Biochemist: One alanine stands out at this site, set between two phenylalanines in a strand. The target is a NERD domain-containing protein from Gemmata, possibly just one domain of it.

Its sequence is: MKADNHYEVAFDAFLRARGCAVVPVVESRRSYLDTSEVKSPDFLTLAPAGAKLVIDVKGRKFPGAGKGGTPRRSWQNWCELEDVESLARWSDRLGDGFQGVLAFVYDVALQFELPPCTPDVFAFRGHVFLFRGVPVGEYRRHMRTRSPRWRTVHLPSADFRRLVKPITHFLAPAGAKAEELLTGSTG

The starting nanobody, numbered sequentially along its chain, is: QVQLVETGGGLVQPGGSLKLSCAASGSTSSIYLRGWYRQAPGKQRELVATMYSSGITYSEDSVKGRFTISRDNAKNTVYLQMNSLKPEDTAVYYCNALLRGDPRGFYWGQGTQVTVSS

The two are predicted to dock like this:
């Protein structure tokens, strides 16, 4: 990805606003893991409830570029194959309860209306973002070749709809009820 | 975070007018956009109009020319002026807000009933 990545900046801000500890994985990650053989993910994060994630961000505009110049109103889920495989390896190598998540960060066109109850909507620096995630293991199990030339993969629409979650799903402890999380009833 | 309260709903004859108000309290300086939505019985909630903090507005085609969104920044209030009301405008009207840097997403008011009786 190029250095000016507003998707990663927005995602970082969202996680921090949710109280997560966020460690961007850059050159400093070389001393933590031997990554000479494995492409680095974008973030390591620790949620307040204890969830540990290793995350690779996939920034997409919505609507996207469509056939014949018509805007595409599907939620793009494609990835470079190398990114999927590298994230899976990072998740395995970190162990210690880290979950690998492909985070789809959608930059939603300003006039596009989102359904009223859409979770994980975030206004940041003049953009409206929508955050979604797929566990890297599930993505690998169901992915199909998108372009052999560009070495990209994707999830068929039915699989994406079934597997995709709001990113906050991954920040909650396993088994936590949504109502308990929303109300803070553990206090 | 913000609290939103809609007022101004009621019963009106076709062709009549109503002005809805949505007062905001709390972290109102952070508001990025505010909108009006409506939900008729058995239907999904749909957008009516939006106002961004910049003052730019958007209205759905079905209400263009009849409904106008406006604001009073001193009162932290947005309005929906509804003219030439039709029976199909009957719905619960909700306002919402999206705050800059707030990961909680949209905040909603409780709604106000608008009934256009023929």
């Amino acid at each position: 990805m190029k250095a000016d990545n507003h998707y990663e900046v927005a995602f970082d801000a969202f996680l921090r606003a949710r109280g997560c500890a966020v460690v961007p994985v850059v050159e400093s990650r070389r001393s933590y893991l031997d990554t000479s053989e494995v492409k680095s993910p974008d973030f390591l994060t620790l949620a307040p409830a204890g969830a540990k994630l290793v995350i690779d961000v996939k920034g997409r505009k919505f609507p996207g570029a469509g056939k014949g110049g018509t805007p595409r109103r599907s939620w793009q889920n494609w990835c470079e194959l190398e990114d999927v495989e590298s994230l899976a390896r990072w998740s395995d190598r970190l162990g210690d309860g880290f979950q690998g998540v492909l985070a789809f960060v959608y930059d939603v066109a300003l006039q596009f209306e989102l359904p009223p109850c859409t979770p994980d909507v975030f206004a940041f620096r003049g953009h409206v973002f929508l955050f979604r995630g797929v566990p890297v293991g599930e993505y690998r199990r169901h992915m199909r070749t998108r372009s052999p030339r560009w070495r990209t993969v994707h999830l068929p629409s039915a699989d994406f709809r079934r597997l995709v979650k709001p990113i906050t799903h991954f920040l909650a402890p396993a088994g936590a009820k949504a109502e308990e999380l929303l109300t803070g009833s553990t206090g | 975070q913000v609290q939103l309260v809609e007022t101004g709903g009621g019963l009106v004859q076709p062709g009549g007018s109503l002005k809805l108000s949505c007062a905001a309290s709390g972290s109102t300086s952070s508001i990025y956009l505010r909108g009006w939505y409506r939900q008729a019985p058995g239907k999904q909630r749909e957008l009516v109009a939006t106002m961004y903090s910049s003052g730019i507005t958007y209205s759905e085609d079905s209400v263009k020319g009849r409904f106008t969104i406006s604001r009073d920044n001193a009162k932290n209030t947005v309005y929906l002026q509804m003219n030439s009301l039709k029976p199909e405008d009957t719905a619960v009207y909700y306002c919402n807000a999206l705050l800059r840097g707030d990961p909680r997403g949209f905040y909603w008011g409780q709604g106000t009933q608008v009934t256009v009786s023929s």

Structural biologist: That is the target's Ala123, contacted by the nanobody's Tyr32, Leu98 and Gly101. All structures and binding outcomes here are computed, not measured. Each step is compared with the incumbent, the best design so far.

Biochemist: Is Arg100Gly, in CDR3, better, worse or the same for binding?

Structural biologist: Far worse, by prediction. Arginine only grazes the target's Ala123, yet with glycine no reliable pose emerges. So small a contact hardly explains this; perhaps the loop becomes too flexible.

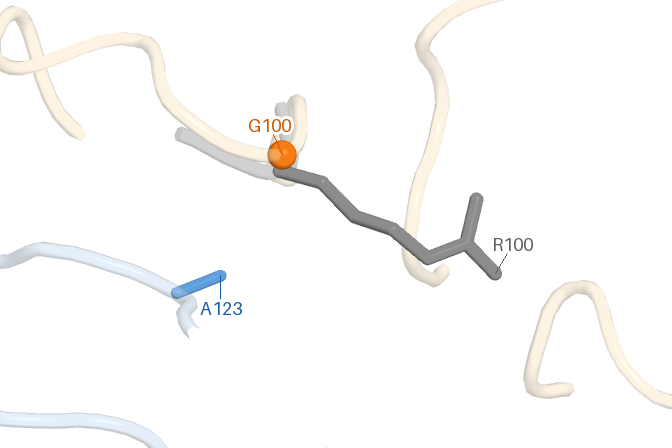
Arg100Gly beside the target's Ala123, with the old side chain gray, the new one orange and target residues blue. Throughout, dashed lines are the polar contacts of just the one model drawn; the text goes by what most predictions agree on, which may be fewer bonds.

Biochemist: How would you classify the effect of Arg100Glu on binding?

Structural biologist: A large predicted increase, making this the incumbent. Glutamate rests against the target's Phe124 and hydrogen-bonds to the backbone of Arg125. That anchorage seems to outweigh the nanobody's Pro103 losing touch with the target's Phe122.

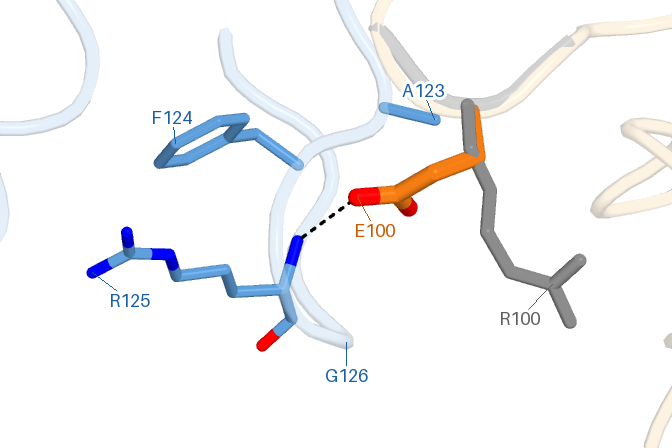
Arg100Glu with the target's Ala123, Phe124, Arg125 and Gly126.

Biochemist: Does Glu100Met bind more or less avidly?

Structural biologist: Less avidly, in the model. Methionine lies against the target's Ala123 and Phe124, and Pro103 regains Phe122. But the Arg125 hydrogen bond goes, as does one from the nanobody's Leu47 backbone to the target's Glu113. Extra packing apparently cannot replace them.

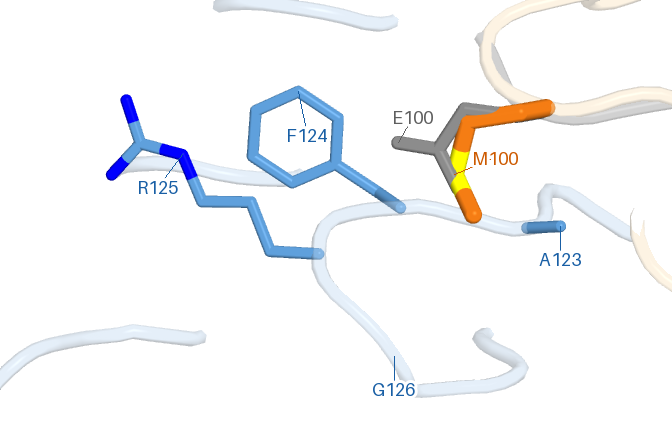
Glu100Met with the target's Ala123, Phe124, Arg125 and Gly126.

Biochemist: Should I expect Gly101Thr to boost binding?

Structural biologist: No, expect a decline. Threonine keeps this CDR3 position's backbone hydrogen bond to the target's Ala123 and adds contacts with Phe122 and Phe124. The contacts don't explain the decline, though the loop may need a shape that glycine adopts more easily.

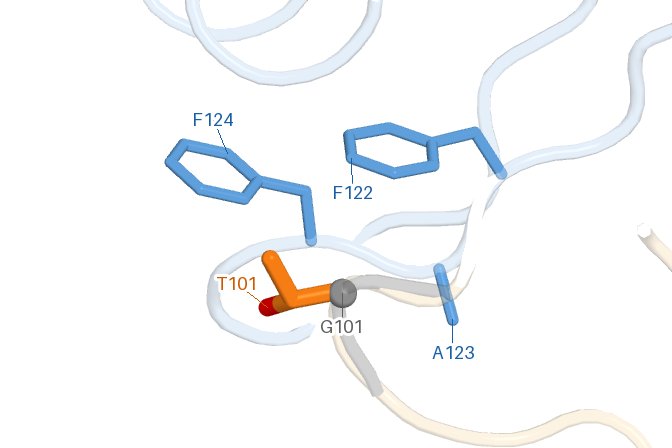
Gly101Thr with the target's Phe122, Ala123 and Phe124.

Biochemist: Does Tyr52Leu, in CDR2, bind less well than the incumbent?

Structural biologist: Yes, it is predicted to bind less well. Both side chains touch the target's Leu110. Elsewhere, Pro103 regains Phe122, while the nanobody's Tyr37 loses the target's Pro116, so the cost may lie in a shifted fit.

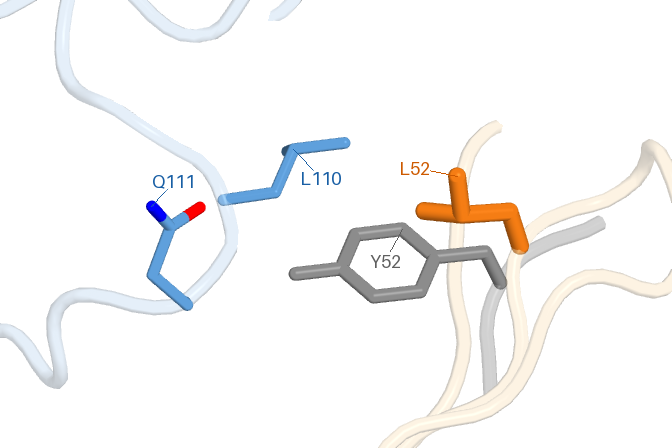
Tyr52Leu with the target's Leu110 and Gln111.

Biochemist: Is Ile56Thr better, worse or the same?

Structural biologist: About the same, as computed, so isoleucine stays. Neither residue makes lasting contact with the target from this CDR2 position, which probably explains the indifference.

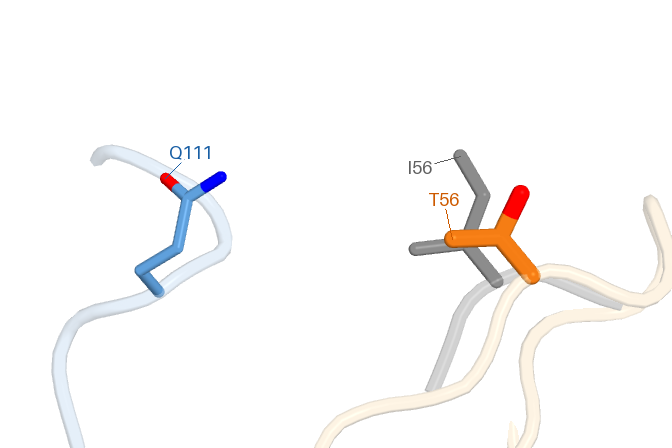
Ile56Thr near the target's Gln111.

Biochemist: Does Tyr52Val increase binding, decrease it or leave it unchanged?

Structural biologist: Predicted binding is essentially unchanged, and tyrosine stays. Valine gives up the contact with the target's Leu110 at no evident cost, whereas leucine keeps it and fares worse. That contact alone cannot account for these outcomes.

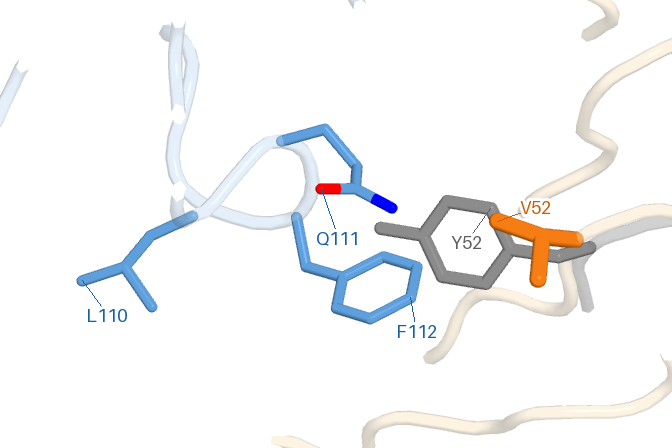
Tyr52Val with the target's Leu110, Gln111 and Phe112.

Biochemist: Does Tyr32Phe + Tyr58Arg bind more or less avidly?

Structural biologist: More avidly, by prediction, and both mutations join Glu100 in the new incumbent. In CDR1, phenylalanine loses tyrosine's hydrogen bond to the target's Gly126 backbone, keeps touching Ala123, Gly126 and Val128, and adds Leu110. In CDR2, arginine meets the target's Gln111 as tyrosine does. A plain aromatic ring may suit that largely nonpolar patch, but neither mutation can be credited separately.

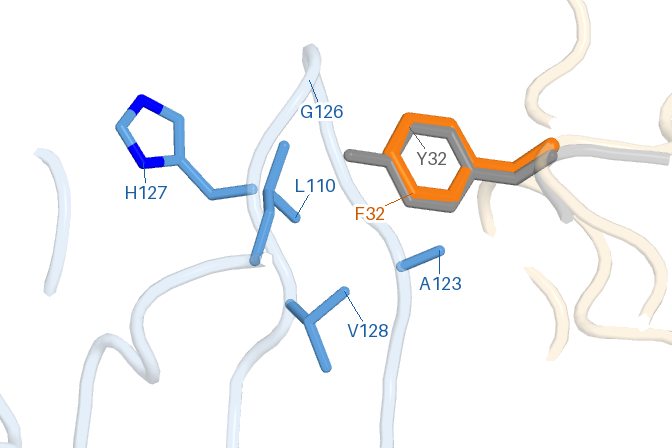
Tyr32Phe with the target's Leu110, Ala123, Gly126, His127 and Val128.

Biochemist: Should I expect a boost from Gly105Ile + Phe106Tyr?

Structural biologist: No, expect a steep decline. In the incumbent's CDR3, Gly105 brushes the target's Val121 and Phe106 leans on it. The variant has no dependable pose. Added bulk at 105 or a hydroxyl near the nonpolar valine could be responsible.

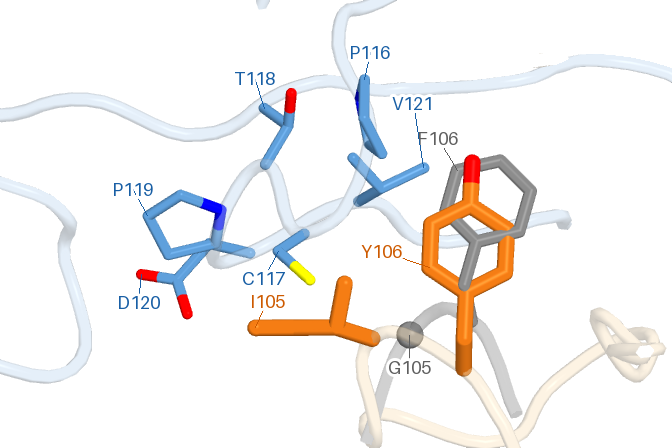
Gly105Ile + Phe106Tyr with the target's stretch from Pro116 to Val121.

Biochemist: Does Leu98Ile bind less well?

Structural biologist: Yes, less well in the model. From CDR3, leucine spans the target's Val121, Ala123 and Val128, while isoleucine reaches only Ala123. The two are equally large, so branching nearer the backbone probably spoils the fit.

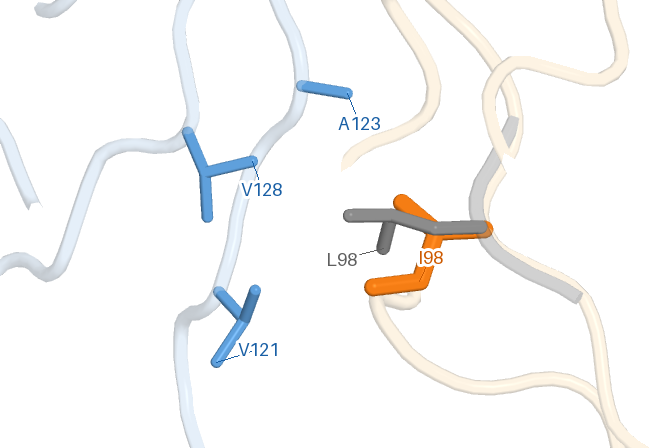
Leu98Ile with the target's Val121, Ala123 and Val128.

Biochemist: Is Phe32Leu + Glu100Tyr better, worse or the same?

Structural biologist: Far worse, as computed, with no trustworthy pose. The pair removes both the ring covering the target's Leu110, Ala123, Gly126 and Val128 and the glutamate bonded to Arg125. Either loss could matter.

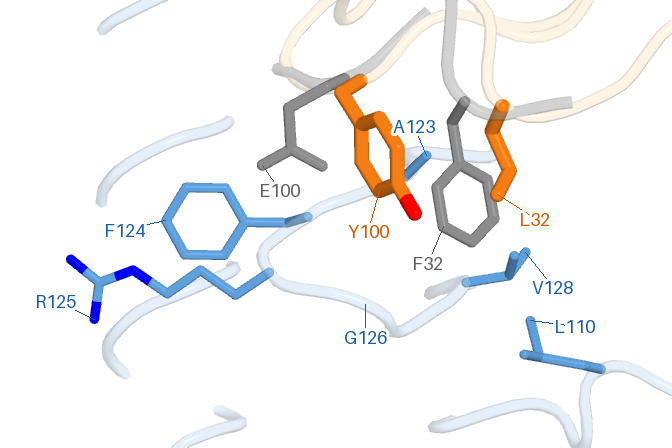
Phe32Leu + Glu100Tyr with the target's Leu110, Ala123 through Gly126, and Val128.

Biochemist: How would you classify Arg58Trp + Glu100Asp?

Structural biologist: A large decrease in predicted binding. Tryptophan still touches the target's Gln111, and Pro103 regains Phe122. Aspartate keeps the Arg125 backbone bond but loses Phe124, plausibly because it is a carbon shorter. Tryptophan may nevertheless share the blame.

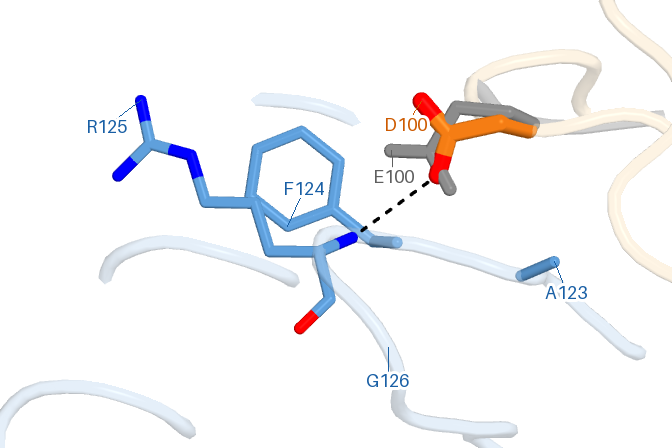
Glu100Asp with the target's Ala123, Phe124, Arg125 and Gly126.

Biochemist: Does Glu100Ile bind more or less avidly?

Structural biologist: Far less avidly, by prediction. Isoleucine merely skims the target's Ala123, losing both the Phe124 packing and the Arg125 bond. This suggests the position needs reach as well as a hydrogen-bond acceptor.

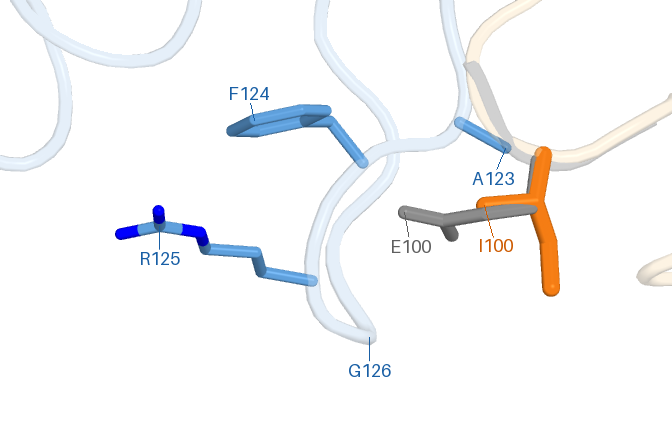
Glu100Ile with the target's Ala123, Phe124, Arg125 and Gly126.

Biochemist: Should I expect Glu100Met + Gly105Ala to boost binding?

Structural biologist: No, expect a sharp drop. No convincing pose remains once the glutamate at the target's Phe124 and Arg125 and the glycine beside Val121 are replaced. Methionine alone costs less, so alanine may add to the damage, although that comparison involves an earlier incumbent.

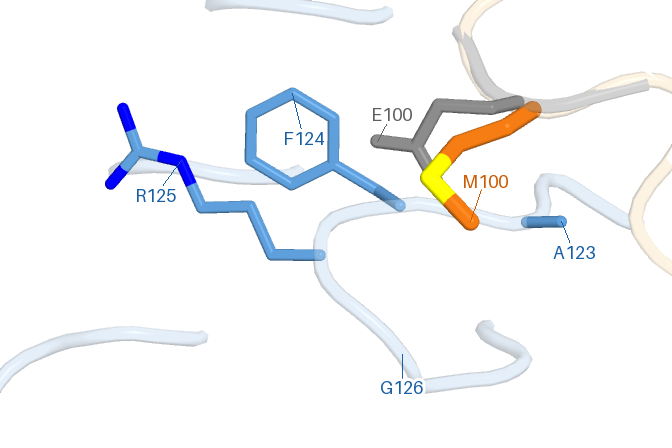
Glu100Met with the target's Ala123, Phe124, Arg125 and Gly126.

Biochemist: Does Gly105Asp + Phe106Met bind less well?

Structural biologist: Yes, far less well in the model. Aspartate puts a negative charge near the target's Asp120, and methionine fails to hold phenylalanine's contact with Val121. Repulsion and lost packing may both contribute.

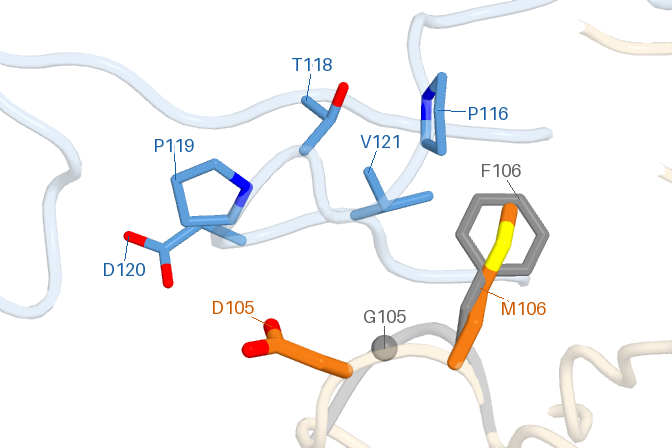
Gly105Asp + Phe106Met with the target's Pro116, Thr118, Pro119, Asp120 and Val121.

Biochemist: Which design is best overall?

Structural biologist: The one carrying Tyr32Phe + Tyr58Arg + Arg100Glu. It is predicted to bind far better than the start, and its interface is modelled with confidence.

Its sequence is: QVQLVETGGGLVQPGGSLKLSCAASGSTSSIFLRGWYRQAPGKQRELVATMYSSGITRSEDSVKGRFTISRDNAKNTVYLQMNSLKPEDTAVYYCNALLEGDPRGFYWGQGTQVTVSS

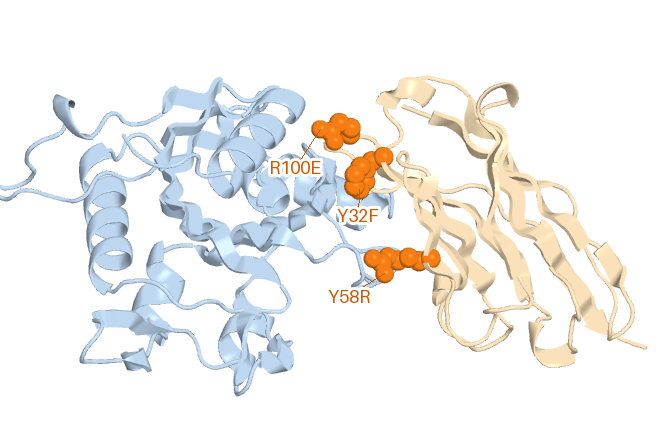
The whole final complex, with the target pale blue, the nanobody pale orange and side chains that differ from the start as orange spheres.

Biochemist: What does this target want from a binder?

Structural biologist: The predictions favor nonpolar packing over the target's Val121, Ala123 and Val128, with hydrogen bonds to the nearby backbone. On the nanobody, that means leucine at 98, glycine at 101 bonding to Ala123, and glutamate at 100 reaching both Phe124 and the Arg125 backbone. Phe32 and Arg58 are favored as a pair.

Around that core, the nanobody's Pro103 meets the target's helical Phe14, Ala17 and Arg18. Framework residues Tyr37, Arg45 and Trp108 surround the target's Pro116, and Leu47 bonds to Glu113, though no step tests these. Position 56 tolerates threonine, and 52 tolerates valine but not leucine.

The predictions argue against glycine, arginine or purely nonpolar side chains at 100, and against early branching at 98 or 101. They also favor keeping Gly105 and Phe106 and avoiding an acid near the target's Asp120, although that evidence comes only from paired mutations.